The target, a phage DNA packaging protein: MSMAVTGLITLEEAKAYLRIDGNEEDDLIARLIASSERLCLDTLRKEEPEETAAFKMAVLFSVAYLYEHREDADYHNLLLTLRSLLFGERKEAF

The starting antibody Fv: VH: EVQLQQSGAELVKPGASVKLSCKASGYTFTYYEMHWVKQRPGRGLEWIGRIDPELGNIKYNLKFKSKATLTVDKPSSTAYMQLSSLTSEDSAVYYCARGDYNPEISFDYWGQGTTLTVSS VL: QAVVTQESALTTSPGETVTLTCRSSTGAITIYHFVNWVQEKPRHLFTGLIGGTSNRLPGVPARFSGSLIGNKAALTITGAQTEDEAIYFCALSISTSYVFGGGTKLTVL

The predicted pose of the binder on its target:
Amino acid sequence: MSMAVTGLITLEEAKAYLRIDGNEEDDLIARLIASSERLCLDTLRKEEPEETAAFKMAVLFSVAYLYEHREDADYHNLLLTLRSLLFGERKEAF
Amino acid sequence: EVQLQQSGAELVKPGASVKLSCKASGYTFTYYEMHWVKQRPGRGLEWIGRIDPELGNIKYNLKFKSKATLTVDKPSSTAYMQLSSLTSEDSAVYYCARGDYNPEISFDYWGQGTTLTVSS
Amino acid sequence: QAVVTQESALTTSPGETVTLTCRSSTGAITIYHFVNWVQEKPRHLFTGLIGGTSNRLPGVPARFSGSLIGNKAALTITGAQTEDEAIYFCALSISTSYVFGGGTKLTVL
Repeated sequence: MSMAVTGLITLEEAKAYLRIDGNEEDDLIARLIASSERLCLDTLRKEEPEETAAFKMAVLFSVAYLYEHREDADYHNLLLTLRSLLFGERKEAF
Repeated sequence: EVQLQQSGAELVKPGASVKLSCKASGYTFTYYEMHWVKQRPGRGLEWIGRIDPELGNIKYNLKFKSKATLTVDKPSSTAYMQLSSLTSEDSAVYYCARGDYNPEISFDYWGQGTTLTVSS
Repeated sequence: QAVVTQESALTTSPGETVTLTCRSSTGAITIYHFVNWVQEKPRHLFTGLIGGTSNRLPGVPARFSGSLIGNKAALTITGAQTEDEAIYFCALSISTSYVFGGGTKLTVL
């Protein structure tokens, strides 16, 4: 079974967010979800997610960014952006 | 070209601590994470943990959480691993290995390894 | 804890196609996992081959490919060469951690 975190962004939620109707990119989108969840967990310094709106929004932001920038993604800047989004929810200085 | 240069072999006594180093060159140090891996003869590879030099985030294999401490020094592009309370079980070759911030890509470049011998 | 299992040894000949596999005790390896393949040559010379399950890393010869086959990850060498004699490890991501397989010693005769 998948090692993606249960109860978070599903394939169908990500497709709805991206406004994608077909199934031909399901494998790509699944991998982007897995990558984005890991990036967000690393940013929060956690091994398991918090089921918060901010966490879900950050994962979806990352999926959309990576989907749109498949050939030129800047993971360093993405990581910094995710830090801003996730720590804004927690109001912690970083 | 990407290079990971590890510190030299160590011979230490049980109960001591040791700090191993891994100097990176040929790339932007804060754009990649660093993994540490243990190899004992005939025992394959054990993942110890990884550290993100930009944010300072660290993930440990639970087996090593009380054994290893990972740090970085950004100005010198050097990753460190301290091993504490050494026993003969810690005798091994230890590697640093680079991982991309794209989490799909890890272990792309490796250091040459540092041999640690813990002997009474 | 997860155990990642690989063939202990395989033998092939120059020009043949050989497939190495990587299986997890916790279940199927899927597109949600990150699988990396690493080659160890004598004197502790480690080189990354495949990342993201199927992505050949820069400088890796085209004869190396990664895939999922059923519930396993696979490394295929199409047209094996004598310099491919080495030990091959898979590394499987599990959440935010990694587990290495036991390694496959490939002999090319």

The site was mostly helical. It included charged target residues such as R31, R38 and D42, alongside a more hydrophobic patch around Y75, L79 and L80. Numbering runs sequentially along each chain and follows no antibody scheme. All structures, and each swap's effect on binding, were computed rather than measured.

## Candidate 1: four swaps across both chains

With heavy-chain Y31F and P103L plus light-chain T53I and T96H, binding was expected to fall sharply relative to the starting design. Originally, heavy-chain Y31 lay against target H76, and heavy-chain P103 against target S35, R38 and L39. Light-chain T53 grazed target R31, and light-chain T96 rested on target L41. The variant could not be placed reliably on the target, and no single swap could be blamed.

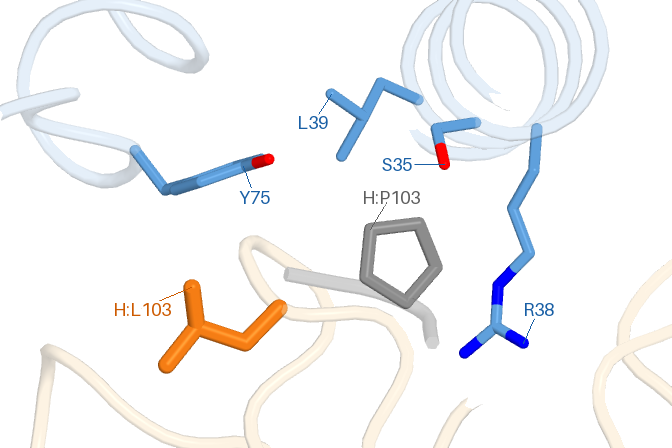
Heavy-chain P103L overlaid on the earlier pose, with the old side chain gray, the new one orange, and target S35, R38, L39 and Y75 blue. In every panel, a dashed line is a polar contact in that particular model; the text follows the consensus of the predictions, so the two can differ.

## Candidate 2: heavy-chain E104F

Following heavy-chain E104F in CDR-H3, the antibody was predicted to bind far more weakly. The glutamate had formed a salt bridge with target R31, and the variant gave no dependable pose. Phenylalanine cannot supply a negative charge, which suggested that the charge pair mattered.

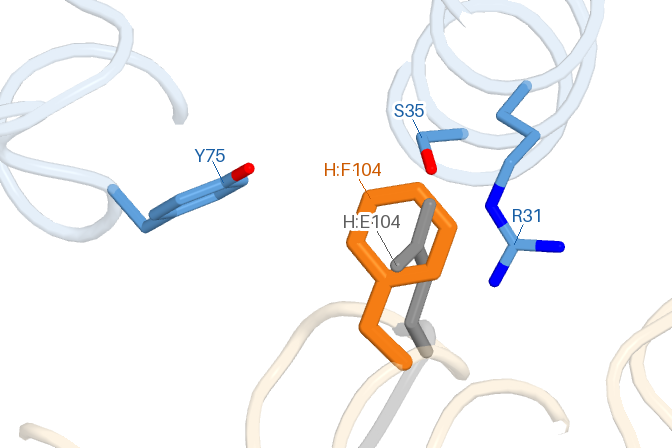
Heavy-chain E104F overlaid on the earlier pose, near target R31, S35 and Y75.

## Candidate 3: light-chain S95V

For light-chain S95V in CDR-L3, predicted binding strength grew, making this the running best. Serine had hydrogen-bonded to the backbone of target E47, whereas valine only brushed target R38, L41 and E47. A nonpolar group may have suited the surroundings of that leucine, but such faint contacts did not explain the gain.

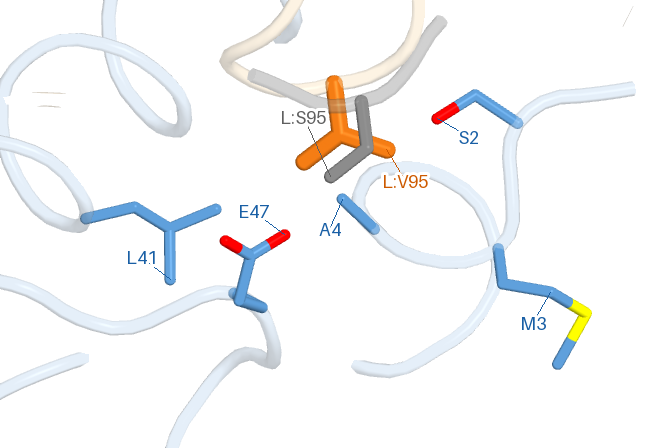
Light-chain S95V beside target A4, L41 and E47.

## Candidate 4: four light-chain swaps

Once light-chain A28P, F34L, S93L and Y98H were added, binding was expected to increase, and all four were carried forward. In CDR-L1, position 28 had no lasting contact before or after, while the leucine at 34 kept target A34 and S35 and added target R31. In CDR-L3, the leucine at 93 made a new contact with target R38, as position 98 lost its hydrogen bond and most of its packing there.

Elsewhere, heavy-chain E104 gained packing against target R31, as did light-chain Y32 against target I33. Heavy-chain K59 lost a hydrogen bond to the target K46 backbone, and heavy-chain Y101 left target H76. The leucines may have suited the arginines' hydrocarbon stems, but no swap was tested alone.

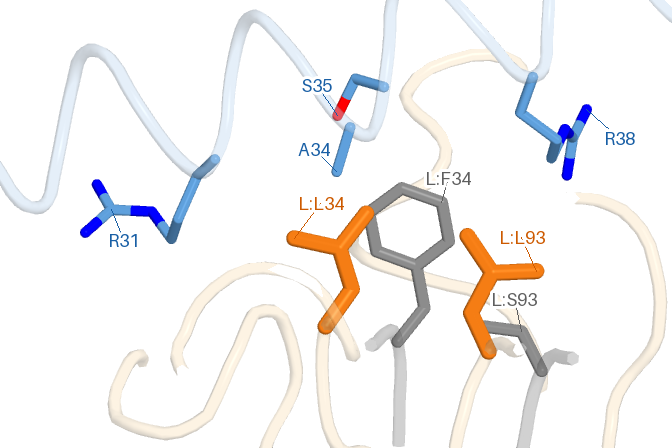
Light-chain F34L and S93L with target R31, A34, S35 and R38.

## Candidate 5: light-chain L93R

After light-chain L93R, the antibody was predicted to bind much more weakly. Arginine kept the leucine's contact with target R38 and reached target A34, while light-chain L34 lost target S35. Putting one positive charge beside another probably outweighed the added packing.

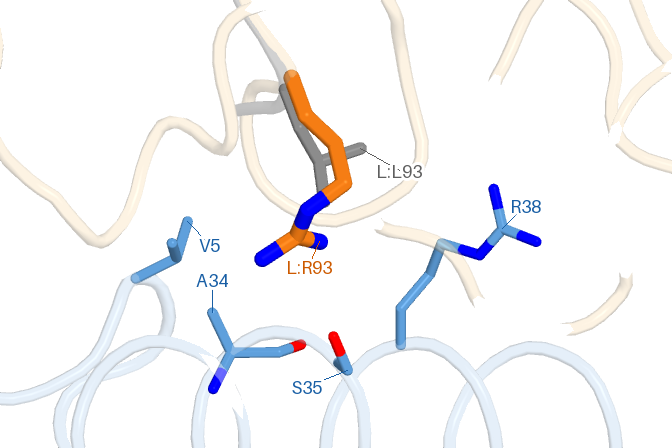
Light-chain L93R near target V5, A34, S35 and R38.

## Candidate 6: light-chain Y32A

For light-chain Y32A in CDR-L1, computed binding strength shrank. The tyrosine had covered target V5, A30, I33 and A34, but alanine scarcely reached the last of these. Light-chain L34 also lost target S35. This hydrophobic patch apparently benefited from a large side chain.

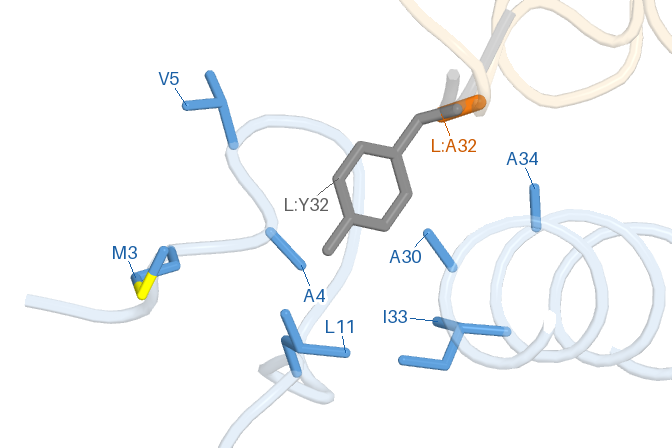
Light-chain Y32A facing target V5, A30, I33 and A34.

## Candidate 7: heavy-chain P103E

With heavy-chain P103E in CDR-H3, binding was expected to drop far below the running best. Proline had nestled against target S35, R38 and L39, and glutamate yielded no reliable pose. Despite the nearby arginine, a flexible, charged side chain seemed a poor substitute for a compact ring that restrains the backbone.

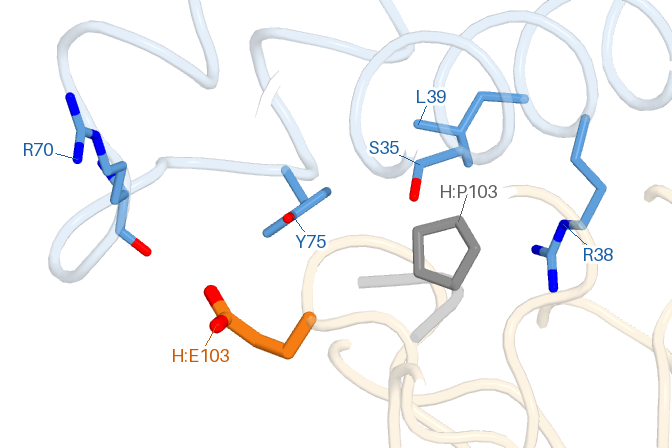
Heavy-chain P103E overlaid on the earlier pose, near target S35, R38, L39, R70 and Y75.

## Candidate 8: heavy-chain L55F

Following heavy-chain L55F in CDR-H2, the antibody was predicted to bind about as strongly as before, so leucine stayed. It had touched target L79, while phenylalanine also reached target H76, L80 and R83. The patch evidently had room for a ring, but broader contact brought no clear benefit.

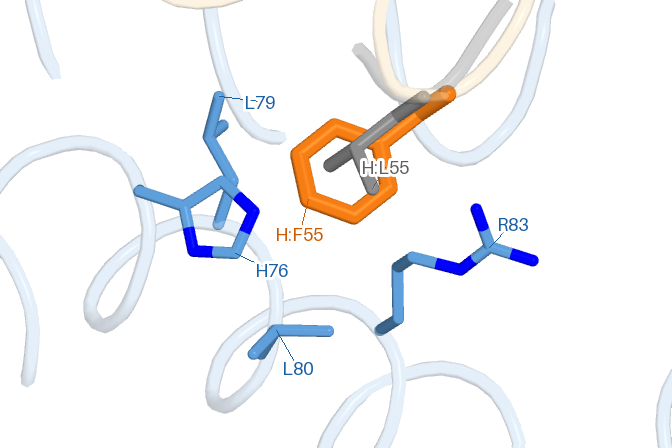
Heavy-chain L55F with target H76, L79, L80 and R83.

## Candidate 9: light-chain G52L

For light-chain G52L in CDR-L2, modelled binding strength fell steeply. Glycine had just touched target R31, and the variant could not be positioned with confidence. Leucine may have crowded the interface or disturbed a backbone shape that glycine allowed.

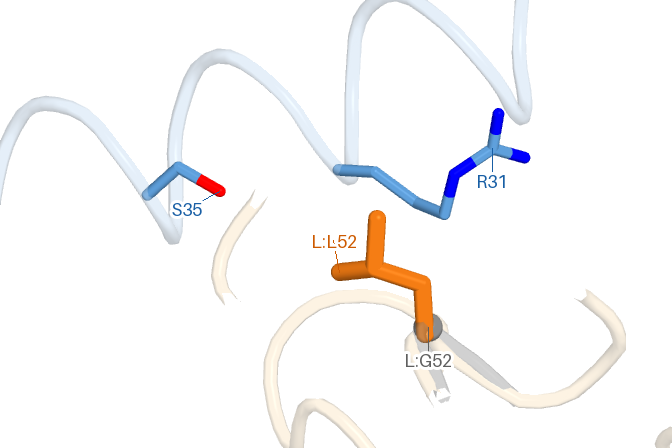
Light-chain G52L overlaid on the earlier pose, beside target R31 and S35.

## Candidate 10: heavy-chain D52T

With heavy-chain D52T in CDR-H2, binding was expected to stay roughly level, and the swap was not kept. Threonine lost the aspartate's glancing contact with target L79, and light-chain Y32 lost target A34. Neither contact seemed essential.

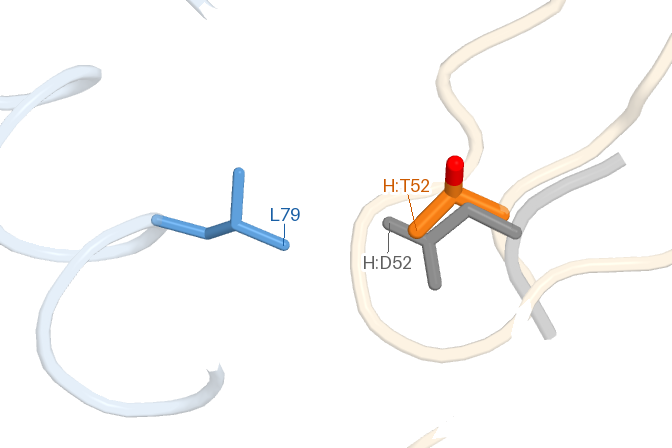
Heavy-chain D52T near target L79.

## Candidate 11: light-chain N55A

After light-chain N55A in CDR-L2, the antibody was predicted to bind about as well as before, leaving the running best unchanged. Asparagine had only skimmed target R31, and alanine made no lasting contact, consistent with a peripheral position.

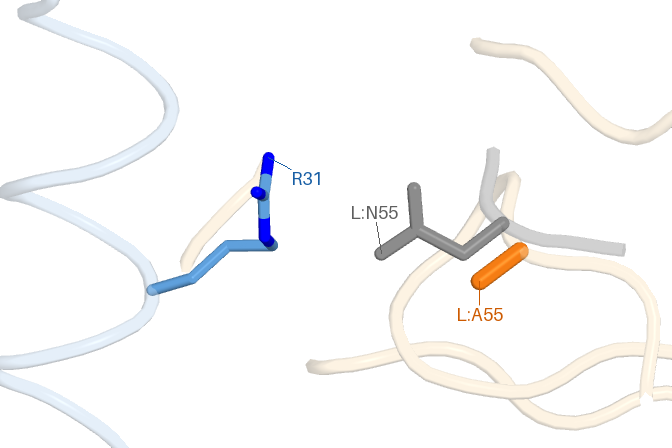
Light-chain N55A near target R31.

## Candidate 12: heavy-chain G56L

For heavy-chain G56L in CDR-H2, computed binding strength held about steady, and glycine stayed. A faint contact with target R45 became a hydrogen bond from the antibody's backbone. Such a bond needs no leucine side chain, so the extra bulk probably contributed little.

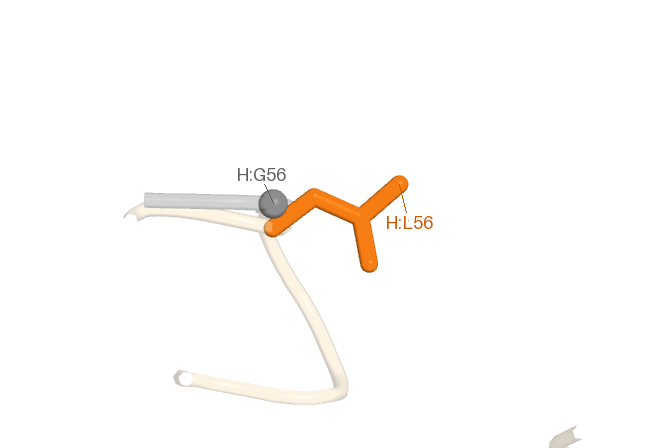
Heavy-chain G56L, with no target residue close enough to draw.

## Candidate 13: heavy-chain P103Y

Once heavy-chain P103Y was introduced, binding was expected to decrease greatly. No trustworthy pose emerged. Tyrosine was plausibly too bulky for the proline's place against target S35, R38 and L39, and may also have changed the loop's shape.

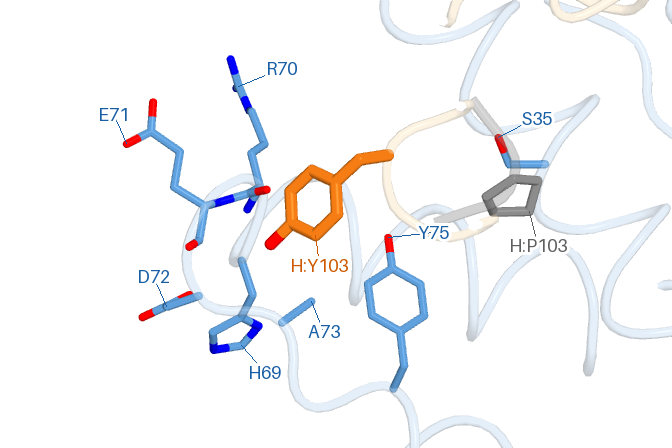
Heavy-chain P103Y overlaid on the earlier pose, near target S35, H69 through A73, and Y75.

## Candidate 14: heavy-chain D52S

Following heavy-chain D52S, the antibody was predicted to bind more strongly and became the running best. As with threonine, the faint contact with target L79 disappeared, and light-chain Y32 lost target A34. Threonine had also removed the charge, so that alone could not account for the gain. Serine's smaller size may have helped, but the contacts offered no explanation.

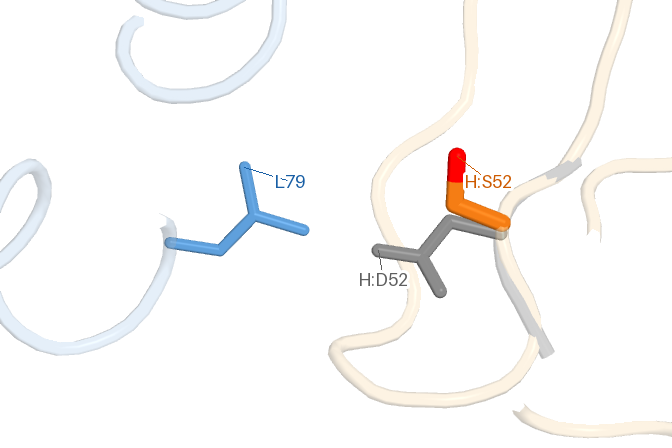
Heavy-chain D52S near target L79.

## Candidate 15: heavy-chain P103M

For heavy-chain P103M, predicted binding strength shrank drastically. Methionine is nonpolar, yet it gave no reliable pose where proline had fitted against target S35, R38 and L39. Together with the glutamate and tyrosine results, this pointed to proline's compact shape or backbone constraint.

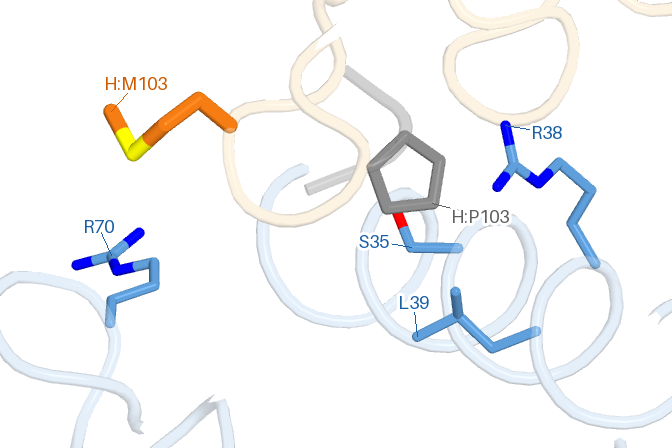
Heavy-chain P103M overlaid on the earlier pose, near target S35, R38, L39 and R70.

## Candidate 16: heavy-chain E33L

With heavy-chain E33L in CDR-H1, binding was expected to fall far below the running best. Glutamate had formed a salt bridge with target R38 while sitting near the like-charged target D42, and leucine engaged neither. Heavy-chain R50 also moved off target R38, and heavy-chain G56 lost its backbone hydrogen bond to target R45.

In return, heavy-chain Y31 reached target H76, and heavy-chain N57 met target R45 and hydrogen-bonded to the target D42 backbone. The salt bridge was probably worth more than these contacts and the relief from repulsion.

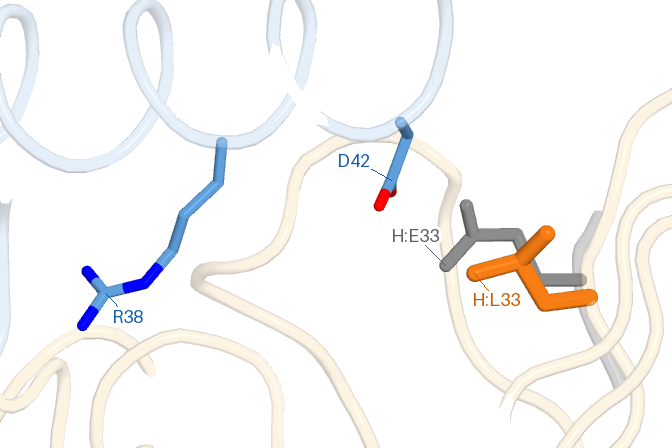
Heavy-chain E33L with target R38 and D42.

## The overall best

Candidate 14 was the best design, with far stronger predicted binding than the start. It carried heavy-chain D52S and light-chain A28P, F34L, S93L, S95V and Y98H.

Its sequence: VH: EVQLQQSGAELVKPGASVKLSCKASGYTFTYYEMHWVKQRPGRGLEWIGRISPELGNIKYNLKFKSKATLTVDKPSSTAYMQLSSLTSEDSAVYYCARGDYNPEISFDYWGQGTTLTVSS VL: QAVVTQESALTTSPGETVTLTCRSSTGPITIYHLVNWVQEKPRHLFTGLIGGTSNRLPGVPARFSGSLIGNKAALTITGAQTEDEAIYFCALLIVTSHVFGGGTKLTVL

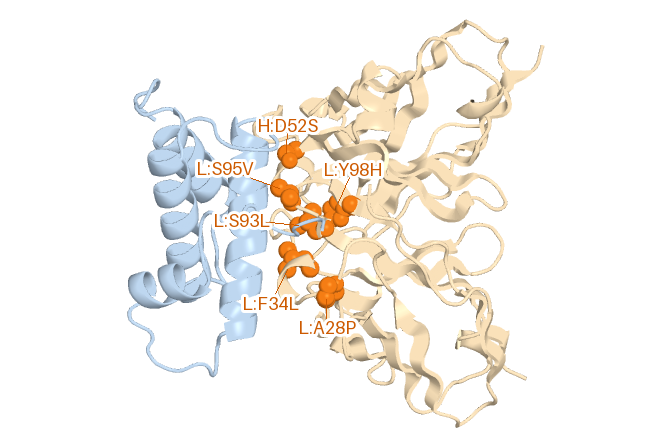
The final complex, with the target pale blue, the antibody pale orange, and side chains that differ from the start as orange spheres.

The predictions favored glutamates at heavy-chain 33 and 104, paired with target R38 and R31 respectively, and proline at heavy-chain 103 against the same helix. They also favored a large side chain such as tyrosine at light-chain 32 over the hydrophobic patch, valine at light-chain 95 and a small serine at heavy-chain 52. Leucines at light-chain 34 and 93 were supported only as part of a group.

The changes to avoid were replacing that proline, trading either salt bridge for a hydrophobic residue, adding bulk at light-chain G52, and placing a positive charge at light-chain 93 beside target R38.